A helical minibinder against a Streptomyces tyrosine phosphatase

The starting design is a 66-residue minibinder of three helices, with its long second helix lying across a protein tyrosine phosphatase from Streptomyces gilvosporeus. Every structure and outcome here is a computational prediction, and none has been tested at the bench.

Target sequence: MVLIMHISFICTGNICRSPMAALVFQVHLRKAGIADRVSVTSAGTGAWHTGKRIDERAAHVLSARGYPVHHVAAQLGQRDLDANLFVAMDSSHVAALKERLRAAECSEVPEADERIRLLRSFSPE

Starting binder: SLREESDRVEKAAEEVRRSGKASKAAKRRVRRAEKRLERKLMTEVKKEYVKLAKKSKNPSLFSFLQ

The two are predicted to dock like this:
């Protein structure tokens, strides 16, 4: 397996928004035949839900559409920090993520800003 | 297609590896190919995520629509 890209989805607790997006993303990778080329993770800016399953309501809508619901919540860690792209679910996640990347890299980085995008910023146009 | 875009990323990355040292131009080509693949993937995923979030009665799933 040769990985060409790593995408990490980020929200606060990693039980609702980011795992839902990551599970949807993984199915789309499989449908496109590139799941063995793109790595997917998701994580929370906080740690208080670590080890928990996905939110029940999120699981319900996922399963109703045939998506997997298997997920274990995790705090943003070293496994996520090498991602080519971090997809944040809202602006509060962006700020927390920038702070974490700055601390890990010991410098401000325009490249770090290029690596963080809001989900809503992606346009179908 | 997404497969074609992923092939372009892999080819560009192979050119960097094969050279033994990465030129700035070769690194730029890899990054451009990566960004194109990212955009196509995320556009599709956003559409599906929005549909699922709208069917959910969990308000936190809608916060990104603002």
């Amino acid at each position: 397996m040769v990985l060409i890209m790593h995408i990490s989805f980020i929200c606060t607790g990693n039980i609702c928004r980011s795992p839902m997006a990551a599970l949807v993303f993984q199915v789309h990778l499989r449908k496109a035949g590139i799941a063995d080329r793109v790595s997917v993770t998701s994580a929370g800016t906080g740690a208080w839900h670590t080890g928990k399953r996905i939110d029940e309501r999120a699981a319900h809508v996922l399963s109703a559409r045939g998506y997997p619901v298997h997920h274990v919540a995790a705090q943003l860690g070293q496994r996520d920090l090498d991602a080519n792209l971090f997809v944040a679910m809202d602006s509060s996640h962006v700020a927390a993520l920038k702070e974490r990347l700055r601390a890990a890299e010991c410098s401000e980085v325009p490249e770090a800003d290029e690596r963080i995008r809001l989900l809503r910023s992606f346009s179908p146009e | 297609s997404l497969r074609e875009e992923s092939d372009r990323v892999e080819k560009a990355a192979e050119e960097v590896r094969r050279s033994g040292k990465a030129s700035k131009a070769a690194k730029r080509r890899v990054r451009r190919a990566e960004k194109r693949l990212e955009r196509k993937l995320m556009t599709e995923v956003k559409k599906e995520y929005v549909k699922l979030a709208k069917k959910s009665k969990n308000p936190s799933l809608f916060s990104f629509l603002q």

The binder's first helix rests against target Ile4 and Arg37. The second runs from the strand residues Met5 and Leu85, over Phe25 and Phe122, to Val61 and Arg65, and the short third helix lies near target Arg17 and Arg120. All mutations are in the binder, and each trial is built on and compared with the current lead, initially this design.

The first trial changes leucine 2 to phenylalanine, leucine 52 to methionine and lysine 57 to glutamate, and is predicted to be strongly deleterious. Leu52 sits among target Met20, Val61, Arg65 and Tyr67, whereas the methionine finds only Val24. Position 57 loses its backbone hydrogen bond to target Arg57, and position 2 moves from target Ala32 to Ile34. The pose shifts, and no single mutation can be blamed.

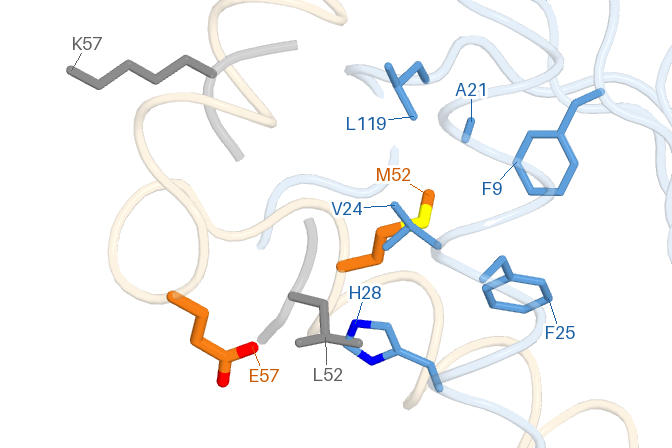
Leucine 52 to methionine and lysine 57 to glutamate, with old side chains gray, new ones orange and target residues, including Val24 and Phe25, blue. Only one of the repeated predictions is pictured each time, with dashes for its possible hydrogen bonds; the description keeps to bonds found in a majority of the models.

Leucine 65 to glutamine, in the next trial, is predicted to be neutral. The leucine only grazes target Arg120, and the glutamine brushes Arg120 and Asp90. With so little buried here, a polar side chain probably costs little.

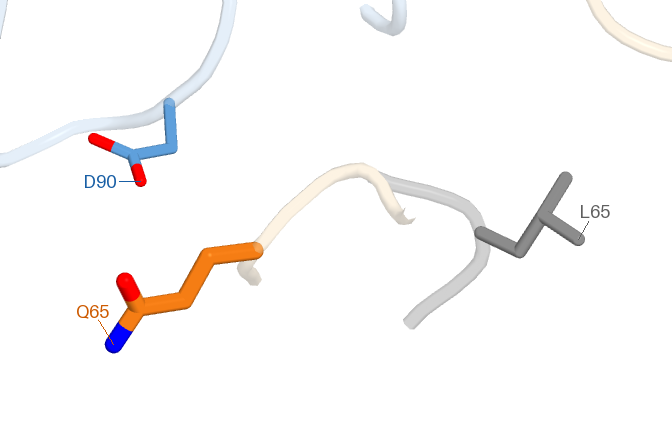
Leucine 65 to glutamine, with target Asp90.

Changing lysine 46 to aspartate is also computed to make little difference. The lysine lies against target Leu119, Arg120 and Phe122 and hydrogen bonds to the backbone of the last two. Aspartate gives up those bonds and the Phe122 contact but forms a salt bridge with Arg120, so gain and loss may roughly cancel.

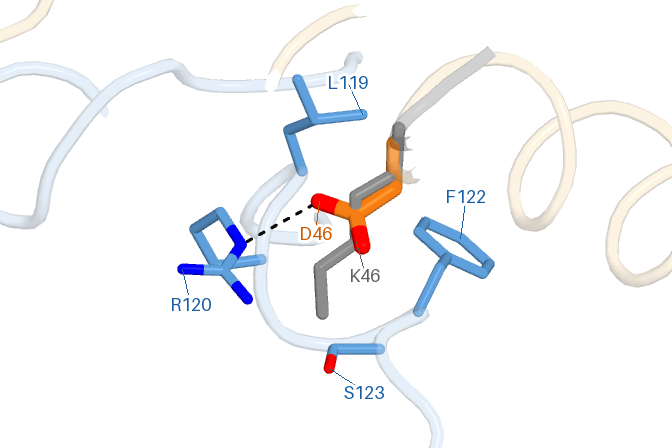
Lysine 46 to aspartate, with target Leu119, Arg120, Phe122 and Ser123.

Serine 6 to aspartate, asparagine 58 to glutamine and proline 59 to lysine are together computed to be unfavorable. Asp6 turns a hydrogen bond with target Arg37 into a salt bridge. However, Asn58's hydrogen bonds to target Asp55 and Arg57 disappear, and neither Gln58 nor Lys59 settles on the target. The binder adopts a different pose, so the new salt bridge cannot be judged by itself.

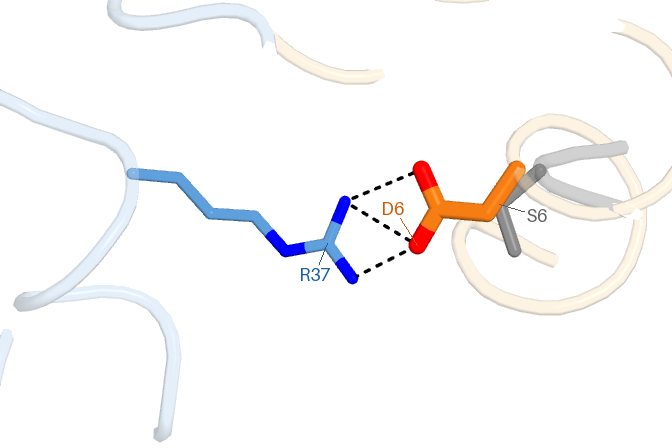
Serine 6 to aspartate, with target Arg37.

The next trial pairs arginine 3 to glycine with lysine 46 to aspartate, and is predicted to be deleterious. Asp46 again pairs with target Arg120, while Gly3 loses the arginine's hydrogen bond to the backbone of target Gly33 and its contact with Arg37. Since the aspartate alone is neutral, suspicion falls on the glycine, which may also loosen the first helix.

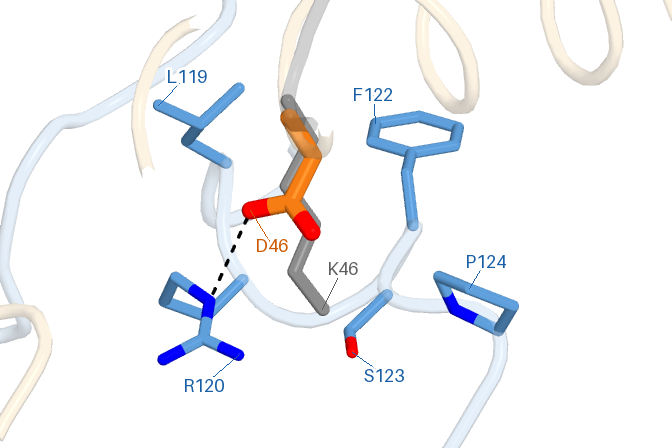
Lysine 46 to aspartate, with target Arg120, Ser123 and their neighbors.

Glutamate 10 to lysine with leucine 41 to glutamine is computed to be highly unfavorable. The variant cannot be placed reliably on the target, so only the old contacts are informative. Glu10 forms a salt bridge with target Arg37, which a lysine would be expected to repel. Leu41 covers target Phe25 and Leu29, a greasy surface poorly suited to an amide. Either mutation could be responsible.

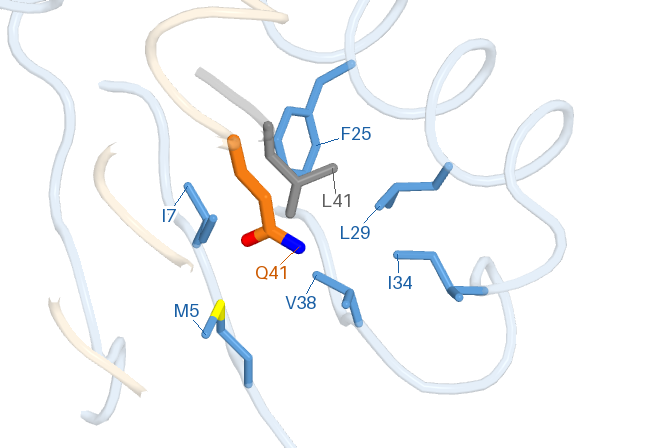
Leucine 41 to glutamine, overlaid on the earlier pose, with target Phe25, Leu29 and Ile34.

Glutamate 38 to isoleucine, made alone, is predicted to be beneficial. The glutamate holds a charge against target Met5 and Leu85 with no salt bridge to compensate. Isoleucine keeps both contacts and extends to Ile7 and Phe122. The likely explanation is that a hydrophobic patch now has a hydrophobic partner, with no carboxylate to strip of water. This variant becomes the current lead.

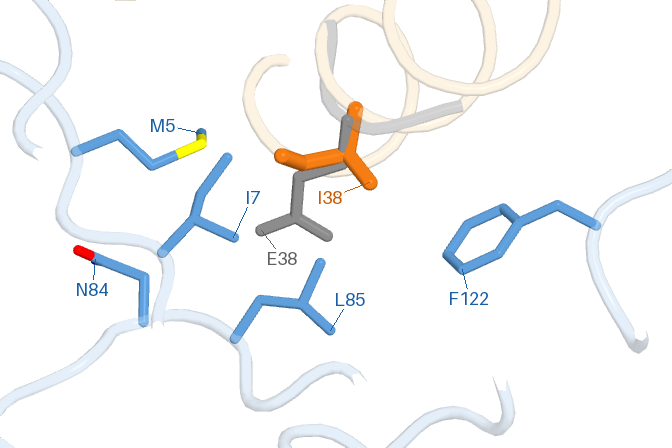
Glutamate 38 to isoleucine, with target Met5, Ile7, Leu85 and Phe122.

Next come glutamate 44 to proline, lysine 46 to arginine and tyrosine 49 to leucine, a combination computed to be favorable. Pro44 rests on target His28, where the glutamate had no lasting contact. Arg46 lies along target Leu119, Arg120 and Phe122, though the lysine's backbone hydrogen bonds are not all retained. Leu49 keeps the tyrosine's contacts with target Ala21, Val24 and Leu119 without its hydrogen bond to Ala21. Closer nonpolar packing may explain the gain, but the credit cannot be divided. All three join the current lead.

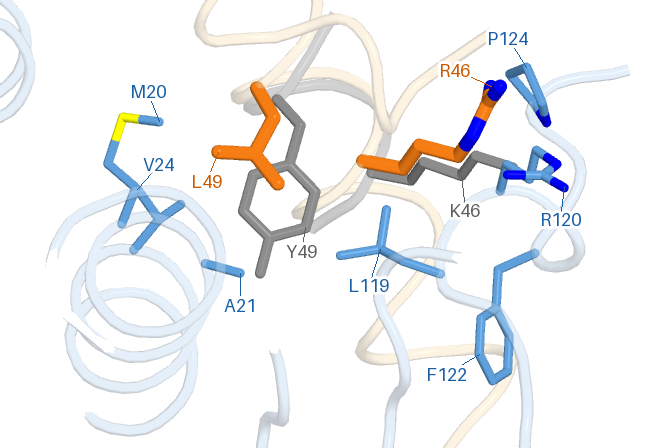
Lysine 46 to arginine and tyrosine 49 to leucine, with target Ala21, Val24, Leu119, Arg120 and Phe122.

For arginine 17 to leucine, in the binder's first helix, the prediction is neutral. Neither side chain engages the target consistently, which fits a position outside the interface.

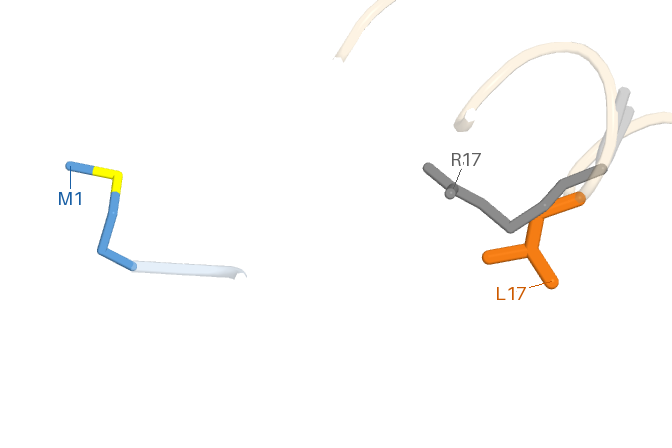
Binder arginine 17 to leucine, with target Met1.

Leucine 41 to valine, glutamate 48 to aspartate and phenylalanine 64 to tyrosine are likewise predicted to be neutral as a set. Val41 still covers target Phe25 and Leu29. Asp48 keeps the hydrogen bond to target Tyr67 and adds one to His28, but loses the salt bridge with Arg65. Tyr64 stays on target Arg17, Met89 and Leu119. Each keeps its chemical character, which may explain the tolerance. Notably, binder Glu10 also loses its salt bridge to target Arg37 without an overall penalty.

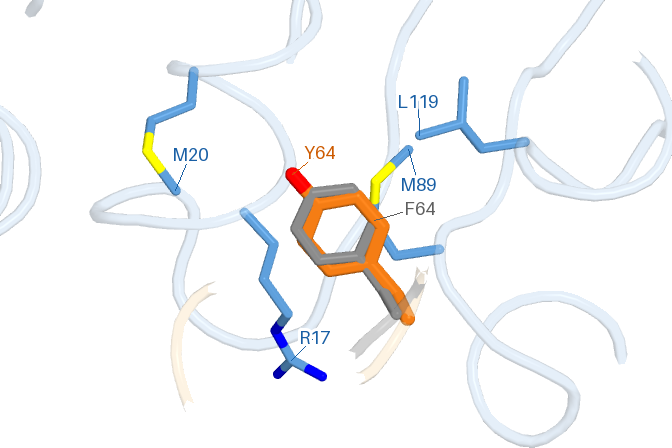
Phenylalanine 64 to tyrosine, with target Arg17, Met20, Met89 and Leu119.

Serine 6 to alanine with glutamate 34 to lysine is predicted to be beneficial. The contacts do not show why. Ala6 gives up the hydrogen bond to target Arg37 and sits only lightly against that region, while Lys34 stays on target Met5 but loses the glutamate's hydrogen bond to Asn84. Alanine's preference for helices could contribute. Both mutations are carried into the current lead.

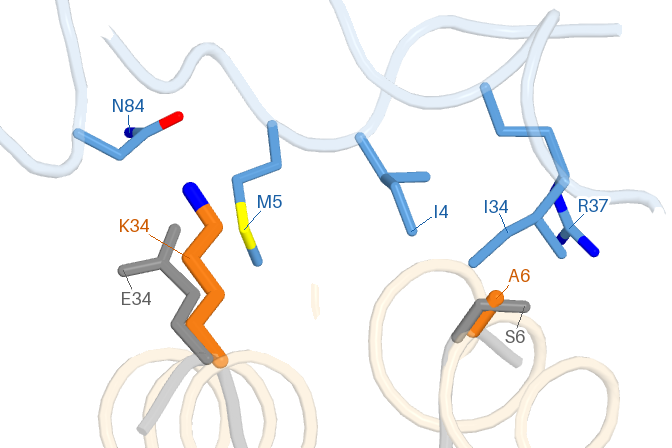
Serine 6 to alanine and glutamate 34 to lysine, with target Ile4, Met5, Arg37 and Asn84.

Lysine 55 to proline is computed to be unfavorable. The lysine lies against target Arg65 despite their like charges, and proline removes that repulsion but also most of the contact. Binder Met42 loses touch with target Leu119 as well. Proline cannot donate a backbone hydrogen bond and may distort the end of the second helix.

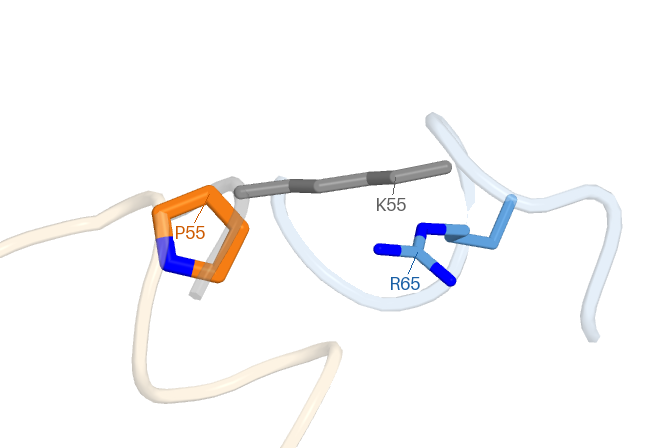
Lysine 55 to proline, with target Arg65.

The trial combining alanine 6 to asparagine and glutamate 10 to methionine is predicted to be strongly deleterious. Asn6 leans on target Ile34, and Met10 keeps the contact with target Ile4 but cannot pair with Arg37. That salt bridge has been lost before without penalty, so it may not be the whole explanation. Removing the acid altogether, or putting an amide against Ile34, could each matter.

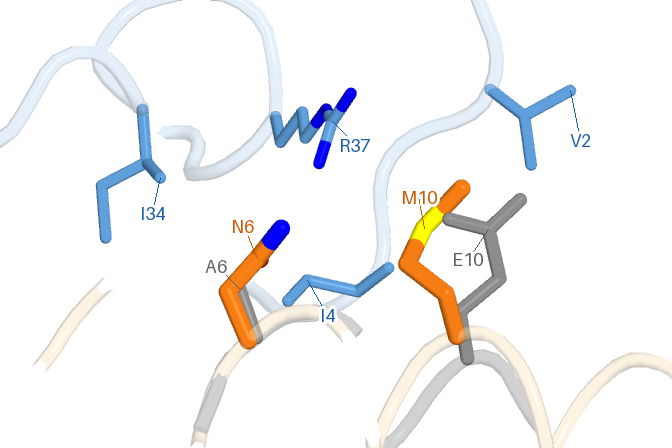
Alanine 6 to asparagine and glutamate 10 to methionine, with target Ile4, Ile34 and Arg37.

Leucine 52 to glutamate, phenylalanine 64 to arginine and glutamine 66 to leucine are jointly computed to be unfavorable. Glu52 gains a salt bridge with target Arg65 but leaves Tyr67. Arg64 pairs with target Asp90, yet abandons Met89 and brings its charge close to Arg17. Leu66 loses the backbone hydrogen bond to target Arg120, although Arg64 makes one. The new ion pairs apparently do not repay the lost nonpolar packing.

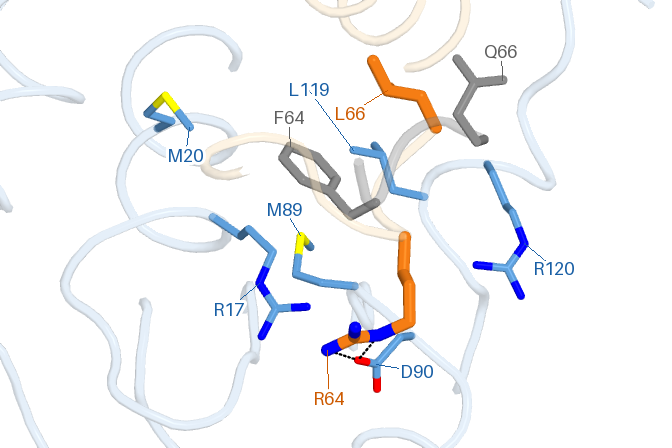
Phenylalanine 64 to arginine and glutamine 66 to leucine, with target Arg17, Met89, Asp90 and Arg120.

A single mutation, lysine 34 to phenylalanine, is predicted to be deleterious. The ring reaches beyond target Met5 to His6, Val38, Asn84 and Leu85, which looks attractive locally. But binder Leu37 and Ile38 both come off Met5, and Leu41 comes off target Ile34. The bulky ring seems to win its contacts by displacing its neighbors.

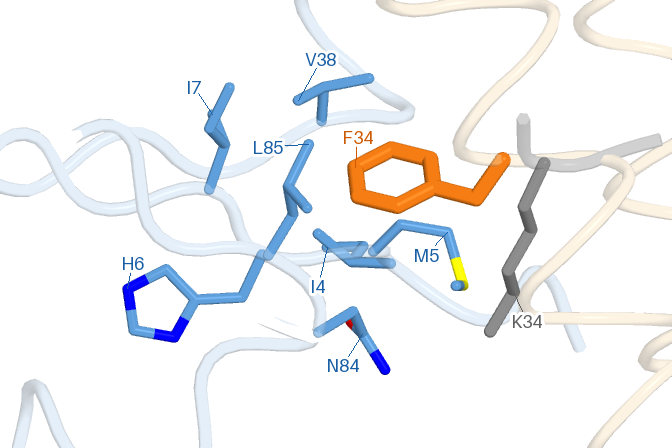
Lysine 34 to phenylalanine, with target Met5, His6, Val38, Asn84 and Leu85.

Arginine 31 to lysine, valine 45 to glutamate and leucine 61 to isoleucine come out neutral in the prediction. Lys31 forms a salt bridge with target Glu114, and Ile61 adds target Cys16 and Met20 to the leucine's contact with Arg57. Glu45 stays on target Phe25, with a hydrogen bond to its backbone, but loses His28, as does binder Pro44. Gains at the ends may offset losses in the middle.

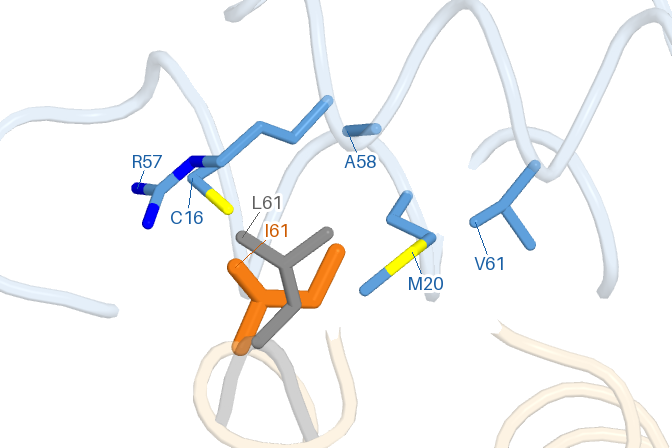
Leucine 61 to isoleucine, with target Cys16, Met20 and Arg57.

Alanine 6 to proline with serine 56 to alanine is computed to be unfavorable. Position 56 skims target Val61 either way. Pro6 presses more closely on target Ile4, Ile34 and Arg37, but binder Glu10 slips off Ile4, and Leu41 and Arg46 lose target Ile34 and Phe122, respectively. Strain from a proline within the first helix is a plausible cause, though it is not tested alone.

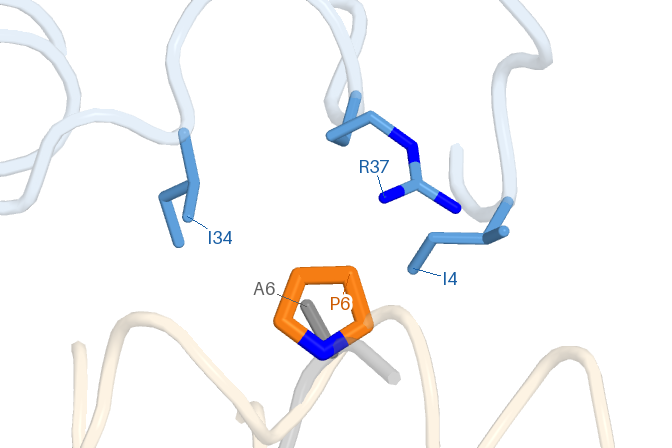
Alanine 6 to proline, with target Ile4, Ile34 and Arg37.

Arginine 31 to glutamine, leucine 37 to isoleucine and isoleucine 38 to valine are predicted to be neutral together. Gln31 loses only a faint contact with target Glu114, Ile37 stays on target Met5, and Val38 still touches Met5, Leu85 and Phe122. This suggests that hydrophobic character matters more at position 38 than exact size.

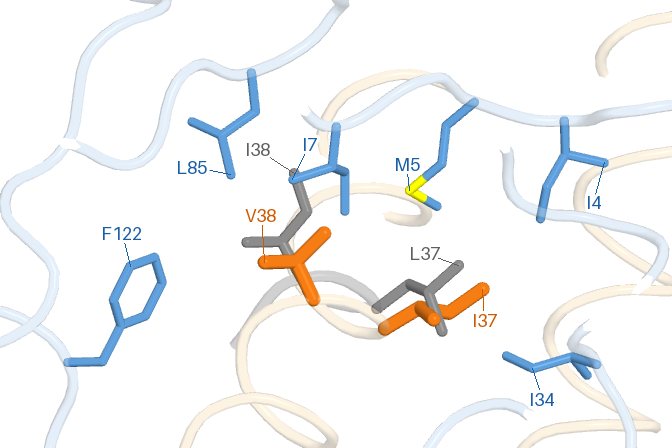
Leucine 37 to isoleucine and isoleucine 38 to valine, with target Met5, Leu85 and Phe122.

The best design overall therefore carries serine 6 to alanine, glutamate 34 to lysine, glutamate 38 to isoleucine, glutamate 44 to proline, lysine 46 to arginine and tyrosine 49 to leucine. It is computed to be far more favorable than the start, with a confidently predicted interface.

Final binder: SLREEADRVEKAAEEVRRSGKASKAAKRRVRRAKKRLIRKLMTPVRKELVKLAKKSKNPSLFSFLQ

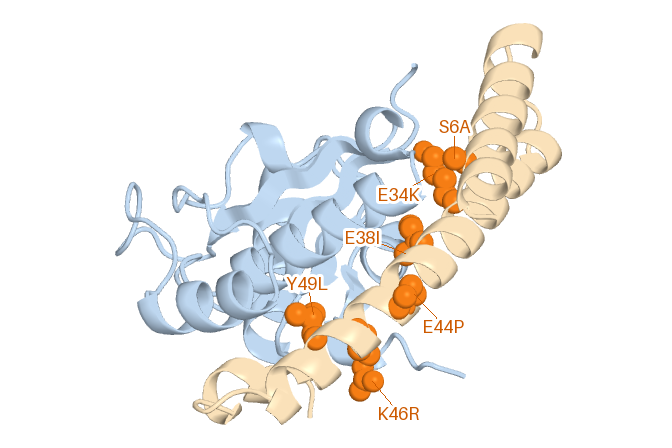
The final complex, with the target pale blue, the binder pale orange and side chains that differ from the start as orange spheres.

Against this target, the predictions favor a largely nonpolar face on the binder's second helix. The clearest lesson is a branched hydrophobic side chain at position 38, against target Met5, Leu85 and Phe122. The stripe continues with Leu41 and the unvaried Met42 over target Phe25, Pro44 on His28, Leu49 on Ala21, Val24 and Leu119, and Leu52 on Val61 and Tyr67. An aromatic ring at binder position 64 suits target Arg17 and Met89.

Around that core, the favored designs keep a small residue at binder position 6, acids at 7 and 10 facing target Arg37, and an acid at 48 hydrogen bonded to target Tyr67. Position 46 accepts either charge beside target Arg120. The predictions argue against a bulky ring at 34 and proline at 55 and, less directly because other mutations came with them, against proline at 6, glycine at 3, an amide at 41 and charges at 52 and 64. An added salt bridge or a busier side chain is no sure gain when the neighboring packing pays for it.